# Mutating a minibinder against a Sphingopyxis zinc-ribbon protein

The starting design was a 94-residue minibinder against a zinc-ribbon domain-containing protein from Sphingopyxis, possibly just one domain of it.

Target: MSREYVYEARDLVDAGAMHYNVLARCPCGHASILESIDLWDWFRRRGWDIRMRSVPRRLKCSACEDAGRARQGPSIELVRKEATVMLPSADMREFKREVQRRR

Starting design: QKFLDKLAKTPEEKEALEKIKKSPHLLRTVAFLTMKKSKELEKFKKEFRKKVDKKEKLPDQNGGEEAKEMLEVIKKSPELQKIFVEKAIKLAKQ

Modelled complex:
């Protein structure tokens, strides 16, 4: 039997296609869930790296910013839960094209 | 917010709303979860995009300042106010 290997979403498109959202936990104790497809479009429009390992450095925490603390990247985890914060709506035509291109 | 004090009718509702008021994070979350049930959600998200369509603007994991605008929409809708209280109770119990 072939060895079973674990696939995990490597970037925001994979997360969106697999119906995951991004749970971000700031060291200050705040946690929230970001819609992965909306976050992907935010990154895409800016030409930012969409790999999961690159996502935390592009997230800010307004609580830390307001307190004057240095910006720290949150830890992130993929979850199948509804988003808890608002992001601008993604261009779903562009998202579907990107998913199709990868097939 | 003074309108939040007026929403609570039962002791359970009062307790939930007091917990939400003490936590800006919970307030933002309840407001957003309420807005997800609104016919105005997509219009609101489009206006939000206009405010954040600047190069280099970082997404705020905490939900930013849009919660105040969401609360204004909720204040104008008795239906959304009922949903807000329901979401507040559910979230306060977690």
């Amino acid at each position: 039997m072939s060895r079973e290997y674990v696939y995990e979403a490597r970037d925001l498109v994979d997360a969106g296609a697999m119906h995951y959202n991004v749970l971000a936990r700031c060291p200050c104790g705040h946690a929230s869930i970001l819609e992965s497809i909306d976050l992907w479009d935010w990154f895409r429009r800016r030409g930012w790296d969409i790999r999961m390992r690159s996502v935390p450095r592009r997230l800010k925490c307004s609580a830390c910013e307001d307190a004057g603390r240095a910006r720290q990247g949150p830890s992130i985890e993929l979850v199948r839960k509804e988003a808890t914060v608002m992001l601008p709506s993604a261009d779903m035509r562009e998202f579907k094209r990107e998913v199709q291109r990868r097939r | 917010q003074k309108f939040l004090d007026k929403l609570a009718k039962t002791p359970e509702e009062k307790e939930a709303l007091e917990k939400i008021k003490k936590s800006p994070h919970l307030l933002r979350t309840v407001a957003f979860l309420t807005m997800k049930k609104s016919k105005e959600l997509e219009k609101f998200k489009k206006e939000f995009r206009k405010k954040v369509d600047k190069k280099e603007k970082l997404p705020d994991q905490n939900g930013g300042e849009e919660a105040k605008e969401m609360l204004e929409v909720i204040k104008k809708s008795p239906e959304l106010q009922k949903i807000f209280v329901e979401k507040a109770i559910k979230l306060a119990k977690q």

The binder's third and fourth helices lay along target residues Glu82 to Ser89, with binder Phe32, Phe44 and Phe48 gathered around target Met86. Binder Lys36, Lys45 and Arg49 formed salt bridges with target Glu82, Asp38 and Asp41, respectively. The loop after the fourth helix ran past the target's Trp42, Trp48 and Lys60.

Every structure here was computed, and every binding outcome was inferred from those structures without any measurement.

## 1. Binder Leu33

Methionine in place of Leu33 weakened predicted binding. Neither side chain touched the target steadily from this third-helix position. Elsewhere, binder Glu65 gained a salt bridge with target Lys60 and binder His25 left target His30, but the cause remained unclear.

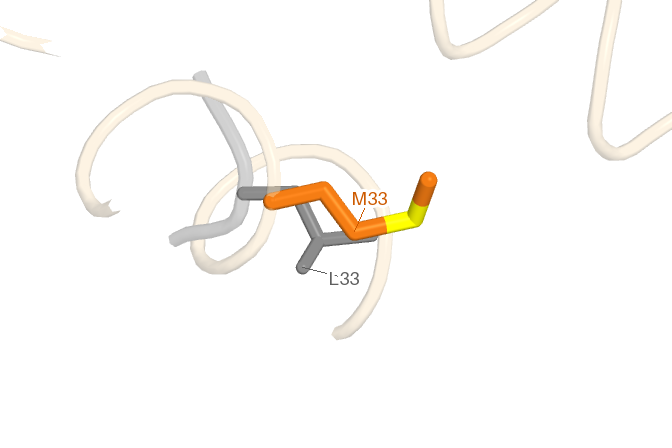
Methionine in place of Leu33, with the old binder laid onto the new pose (old side chain gray, new orange, and target residues blue in close-ups, though none is near enough here). In every panel, a dashed line is a polar contact in that particular model; the discussion ignores those that don't recur across predictions.

## 2. Binder Lys57

Glutamate in place of Lys57 was expected to enhance affinity, and this design became the running best. The loop lysine had sat near target Lys60, so reversing its charge probably relieved repulsion. The backbone hydrogen bond to target Trp42 survived, though the one to Arg46 did not.

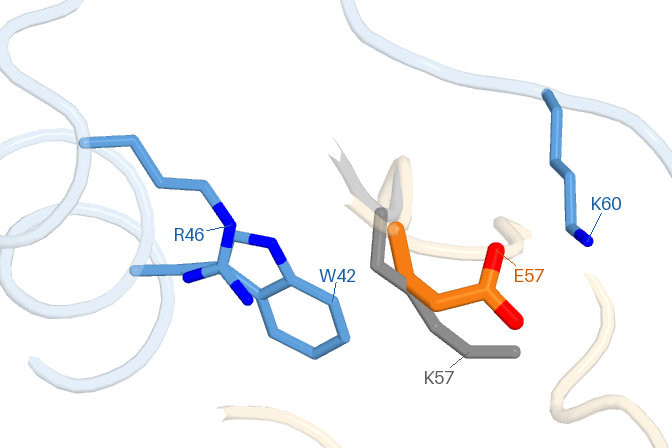
Glutamate in place of Lys57, with target Trp42, Arg46 and Lys60.

## 3. Binder Glu66

With valine in place of Glu66, predicted binding was far weaker than for the running best. The loop glutamate had rested against target Met86. The variant could not be placed reliably, leaving the reason uncertain.

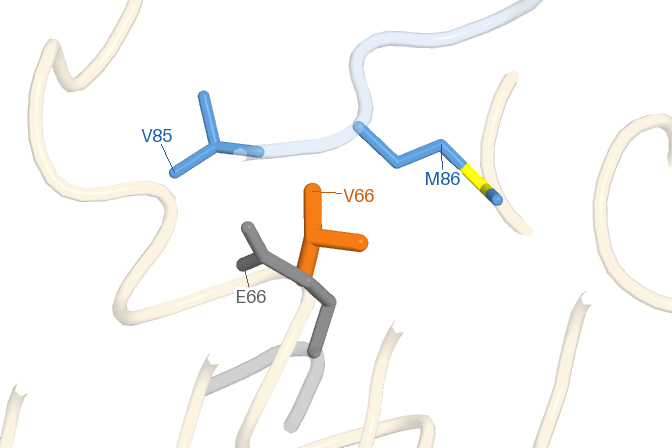
Valine in place of Glu66, with target Val85 and Met86.

## 4. Binder Pro59

Phenylalanine in place of Pro59 was expected to reduce affinity sharply. Proline had nestled among target Leu39, Trp42, Trp48 and Leu59, forming a backbone hydrogen bond with target Lys60. Phenylalanine touched only target Lys60 and Glu65, suggesting that this hydrophobic pocket suited a compact, rigid ring.

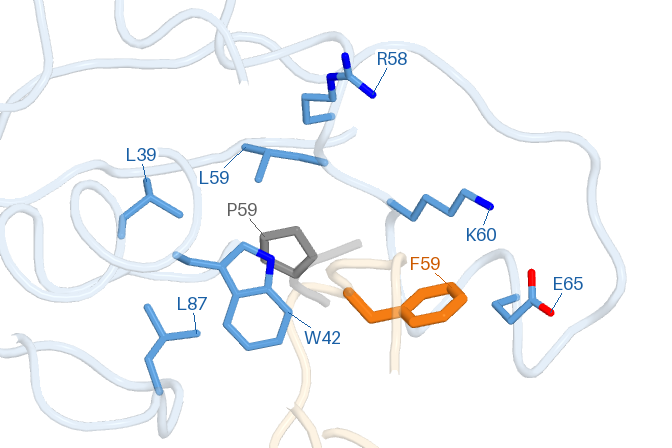
Phenylalanine in place of Pro59, with target residues including Leu39, Trp42 and Lys60.

## 5. Binder Glu56

Methionine in place of Glu56 made predicted binding much weaker. It leaned on target Arg46, which the loop glutamate had only grazed, but binder Arg49 and Gln61 lost hydrogen bonds to the target backbone. Those losses, and removing a negative charge near arginine, may have outweighed the added packing.

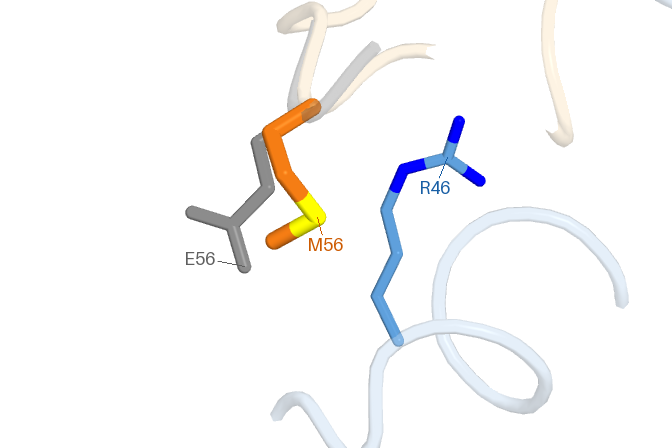
Methionine in place of Glu56, with target Arg46.

## 6. Binder Arg49

Predicted binding fell steeply with glutamate in place of Arg49. From the fourth helix, arginine had paired with target Asp41, touched Arg45 and Pro88, and hydrogen-bonded to the Ser89 backbone. No dependable pose emerged, but an acid facing Asp41 would plausibly be repelled.

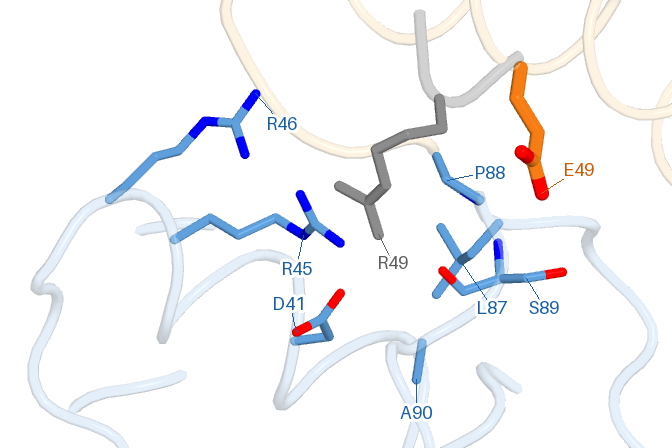
Glutamate in place of Arg49, laid onto the earlier pose, with target residues including Asp41, Arg45 and Ser89.

## 7. Binder Glu57

Arginine in place of Glu57 was expected to reduce affinity greatly. The backbone hydrogen bond to target Trp42 gave way to glancing contact, and binder Val52 and Lys55 lost theirs to target Arg46. Both lysine and arginine thus fared worse than glutamate, consistent with target Lys60 disfavoring a positive neighbor.

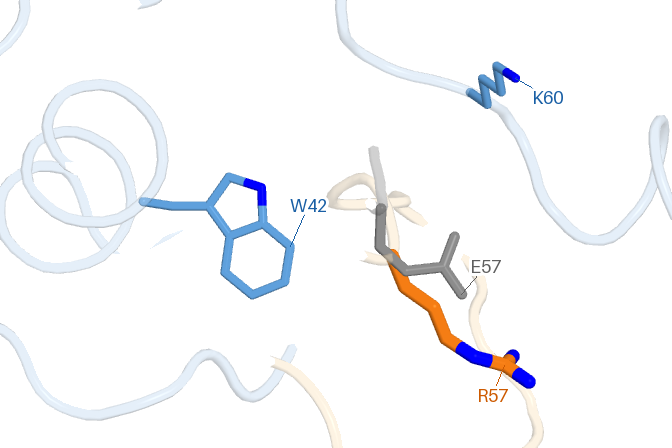
Arginine in place of Glu57, with target Trp42 and Lys60.

## 8. Binder Asn62

Leucine in place of Asn62 gave weaker predicted binding. Both residues only brushed the target, but binder Glu57 and Pro59 lost their backbone hydrogen bonds to target Trp42 and Lys60. The mutation may have unsettled the loop.

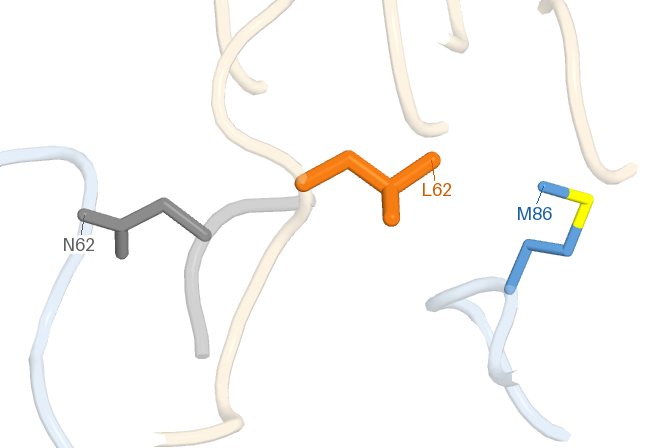
Leucine in place of Asn62, with target Met86 and the old binder laid onto the new pose.

## 9. Binder Asp60

With lysine in place of Asp60, predicted binding was far weaker. The loop aspartate had hydrogen-bonded to both the side chain and backbone of target Ser62. Lysine lost those bonds and lay against the target's own Lys60, probably an unfavorable meeting of like charges.

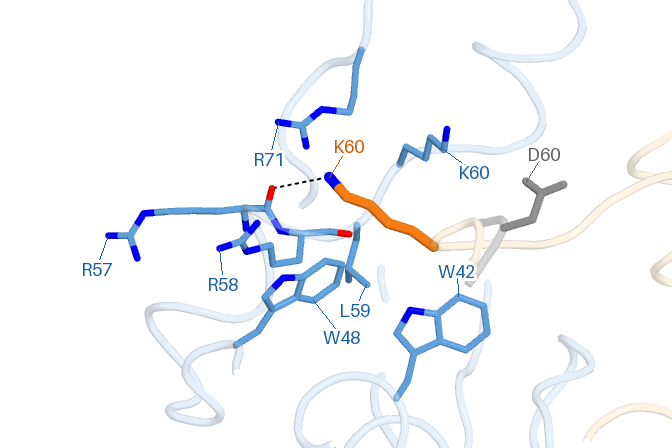
Lysine in place of Asp60, with target residues including Arg58, Lys60 and Arg71, and the old binder laid onto the new pose.

## 10. Binder Asn62

Isoleucine in place of Asn62 was expected to reduce affinity. It made firmer contact with target Val85 and Met86, yet binder Glu57 lost its bond to target Trp42, and binder Leu58 left target Trp48. As with leucine, a hydrophobic residue here seemed to disturb the rest of the loop.

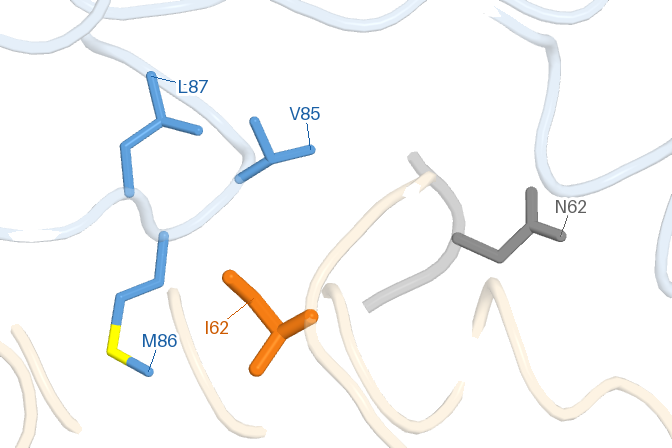
Isoleucine in place of Asn62, with target Val85, Met86 and Leu87, and the old binder laid onto the new pose.

## 11. Binder Lys45

Leucine in place of Lys45, in the fourth helix, weakened predicted binding considerably. It kept contact with target Met86 but gave up Pro88, Ser89 and the salt bridge with Asp38. Lysine's reach and charge probably both mattered.

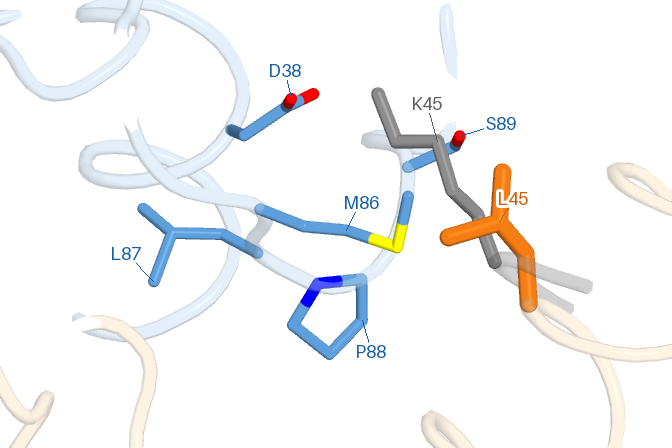
Leucine in place of Lys45, with target Asp38 and Met86 to Ser89.

## 12. Binder Phe48

Tryptophan in place of Phe48 was expected to reduce affinity substantially. Both rings reached from the fourth helix to target Met86, Leu87 and Pro88, so the contacts offered no explanation. The double ring may have fitted less comfortably.

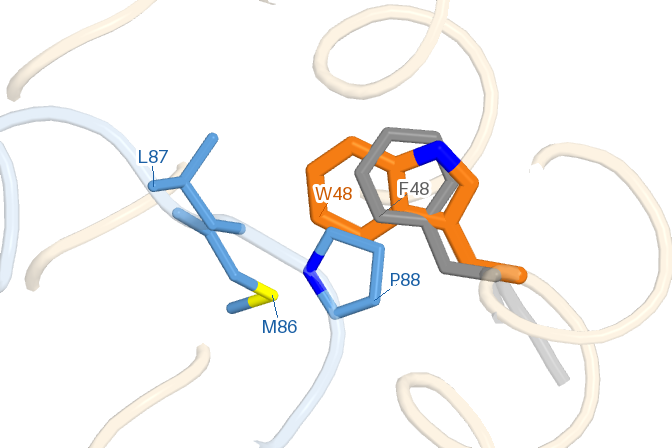
Tryptophan in place of Phe48, with target Met86, Leu87 and Pro88.

## 13. Binder Phe32

Tyrosine in place of Phe32 left predicted binding about the same, and the mutation was not kept. Either ring covered target Ala83 to Met86 from the third helix, so the added hydroxyl appeared to be tolerated.

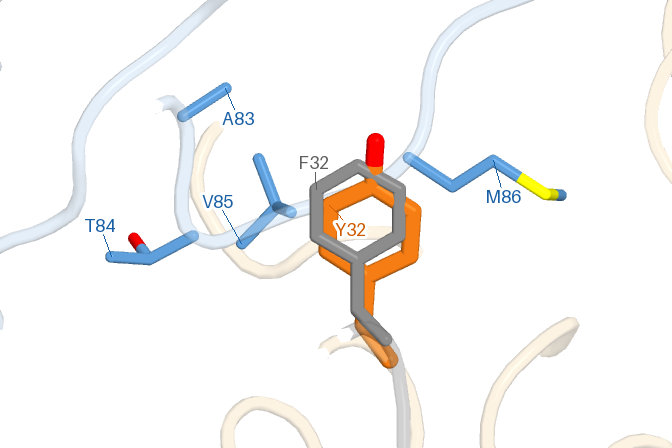
Tyrosine in place of Phe32, with target Ala83 to Met86.

## 14. Binder Val52

Predicted binding was much weaker with leucine in place of Val52. Late in the fourth helix, valine had touched target Trp42 and Pro88 while its backbone hydrogen-bonded to Arg46. The variant's placement was uncertain, so crowding by the longer side chain was only a possibility.

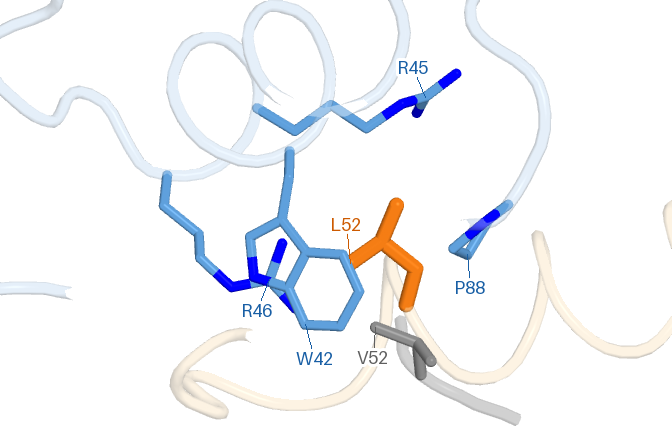
Leucine in place of Val52, with target Trp42, Arg45, Arg46 and Pro88.

## 15. Binder Met70

Glutamate in place of Met70 was expected to enhance affinity, and it joined Glu57 in the running best. Both residues at this fifth-helix position merely skimmed target Met86. Binder Lys45 and Glu57 gained hydrogen bonds to target Leu87 and Arg46, while binder Asp53 lost its salt bridge with target Arg45. Any benefit therefore seemed indirect.

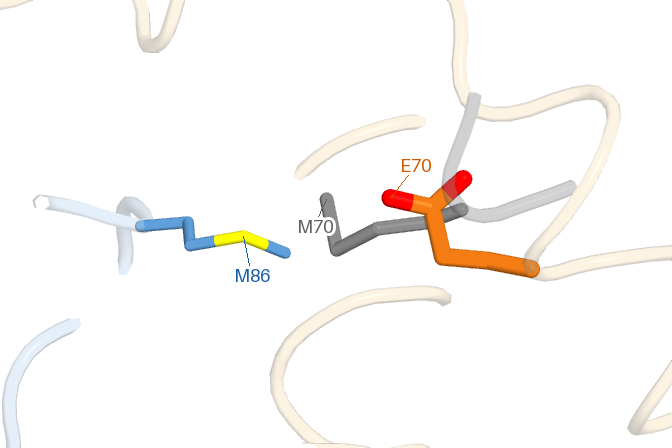
Glutamate in place of Met70, with target Met86.

## 16. Binder Phe48

Tyrosine in place of Phe48 strengthened predicted binding and was carried into the running best. It preserved the contacts with target Met86, Leu87 and Pro88 and also reached Trp42. A single ring extended by a hydroxyl may have spanned the site without tryptophan's breadth.

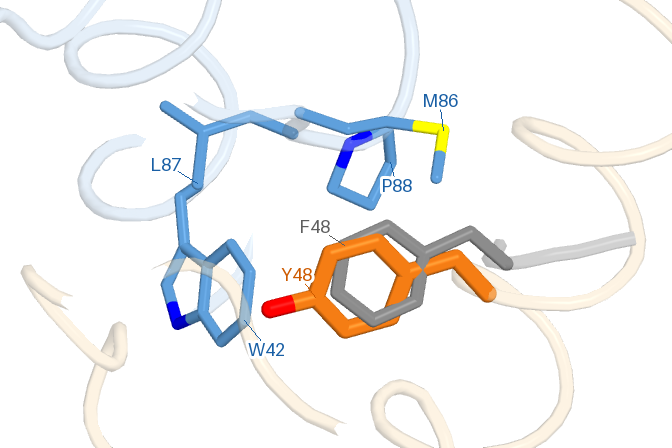
Tyrosine in place of Phe48, with target Trp42, Met86, Leu87 and Pro88.

## 17. Binder Phe32

Tyrosine in place of Phe32, now on the updated running best, again left predicted binding essentially unchanged. The ring still covered target Ala83 to Met86. Binder Gln61 regained a hydrogen bond to the target His30 backbone, to no evident advantage, and phenylalanine stayed.

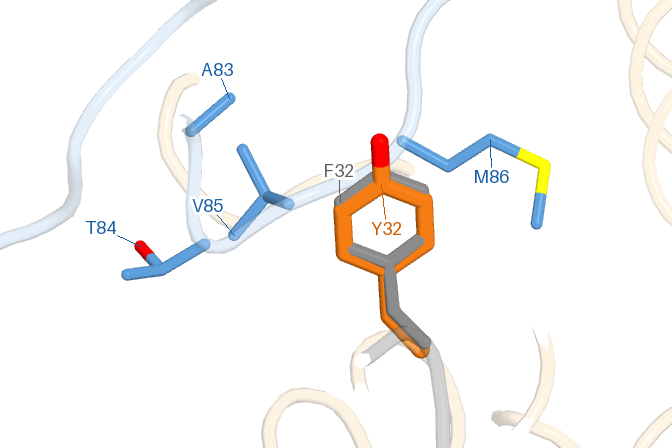
Tyrosine in place of Phe32, with target Ala83, Thr84, Val85 and Met86.

## The final design and what the target wants

The best overall was design 16, carrying Tyr48, Glu57 and Glu70. Its predicted binding was far stronger than the starting design's, and its confidently modelled interface included a salt bridge between binder Glu57 and target Lys60.

Final design: QKFLDKLAKTPEEKEALEKIKKSPHLLRTVAFLTMKKSKELEKFKKEYRKKVDKKEELPDQNGGEEAKEELEVIKKSPELQKIFVEKAIKLAKQ

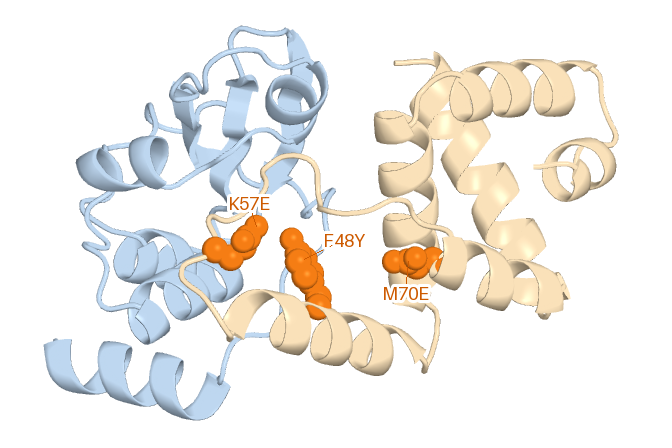
The whole final complex, with the target pale blue, the binder pale orange and side chains that differ from the start as orange spheres.

The predictions favored single aromatic rings along target Ala83 to Pro88: phenylalanine or tyrosine at binder position 32, and tyrosine at 48. Beside target Trp42, they favored compact binder residues, Val52 and Pro59.

Charge preferences depended on location. Binder Lys45 and Arg49 suited the target's acidic Asp38 and Asp41, whereas acidic residues at binder positions 56, 57 and 60 suited the region around target Arg46, Lys60 and Ser62. At the binder's margins, Leu33, Asn62, Glu66 and Glu70 were preferred, for less clear reasons.

The models argued against tryptophan at binder position 48, larger side chains at 52 or 59, positive charge at 57 or 60, and removing it from 45 or 49. They also disfavored swapping polar loop residues for hydrophobic ones, even where that added packing.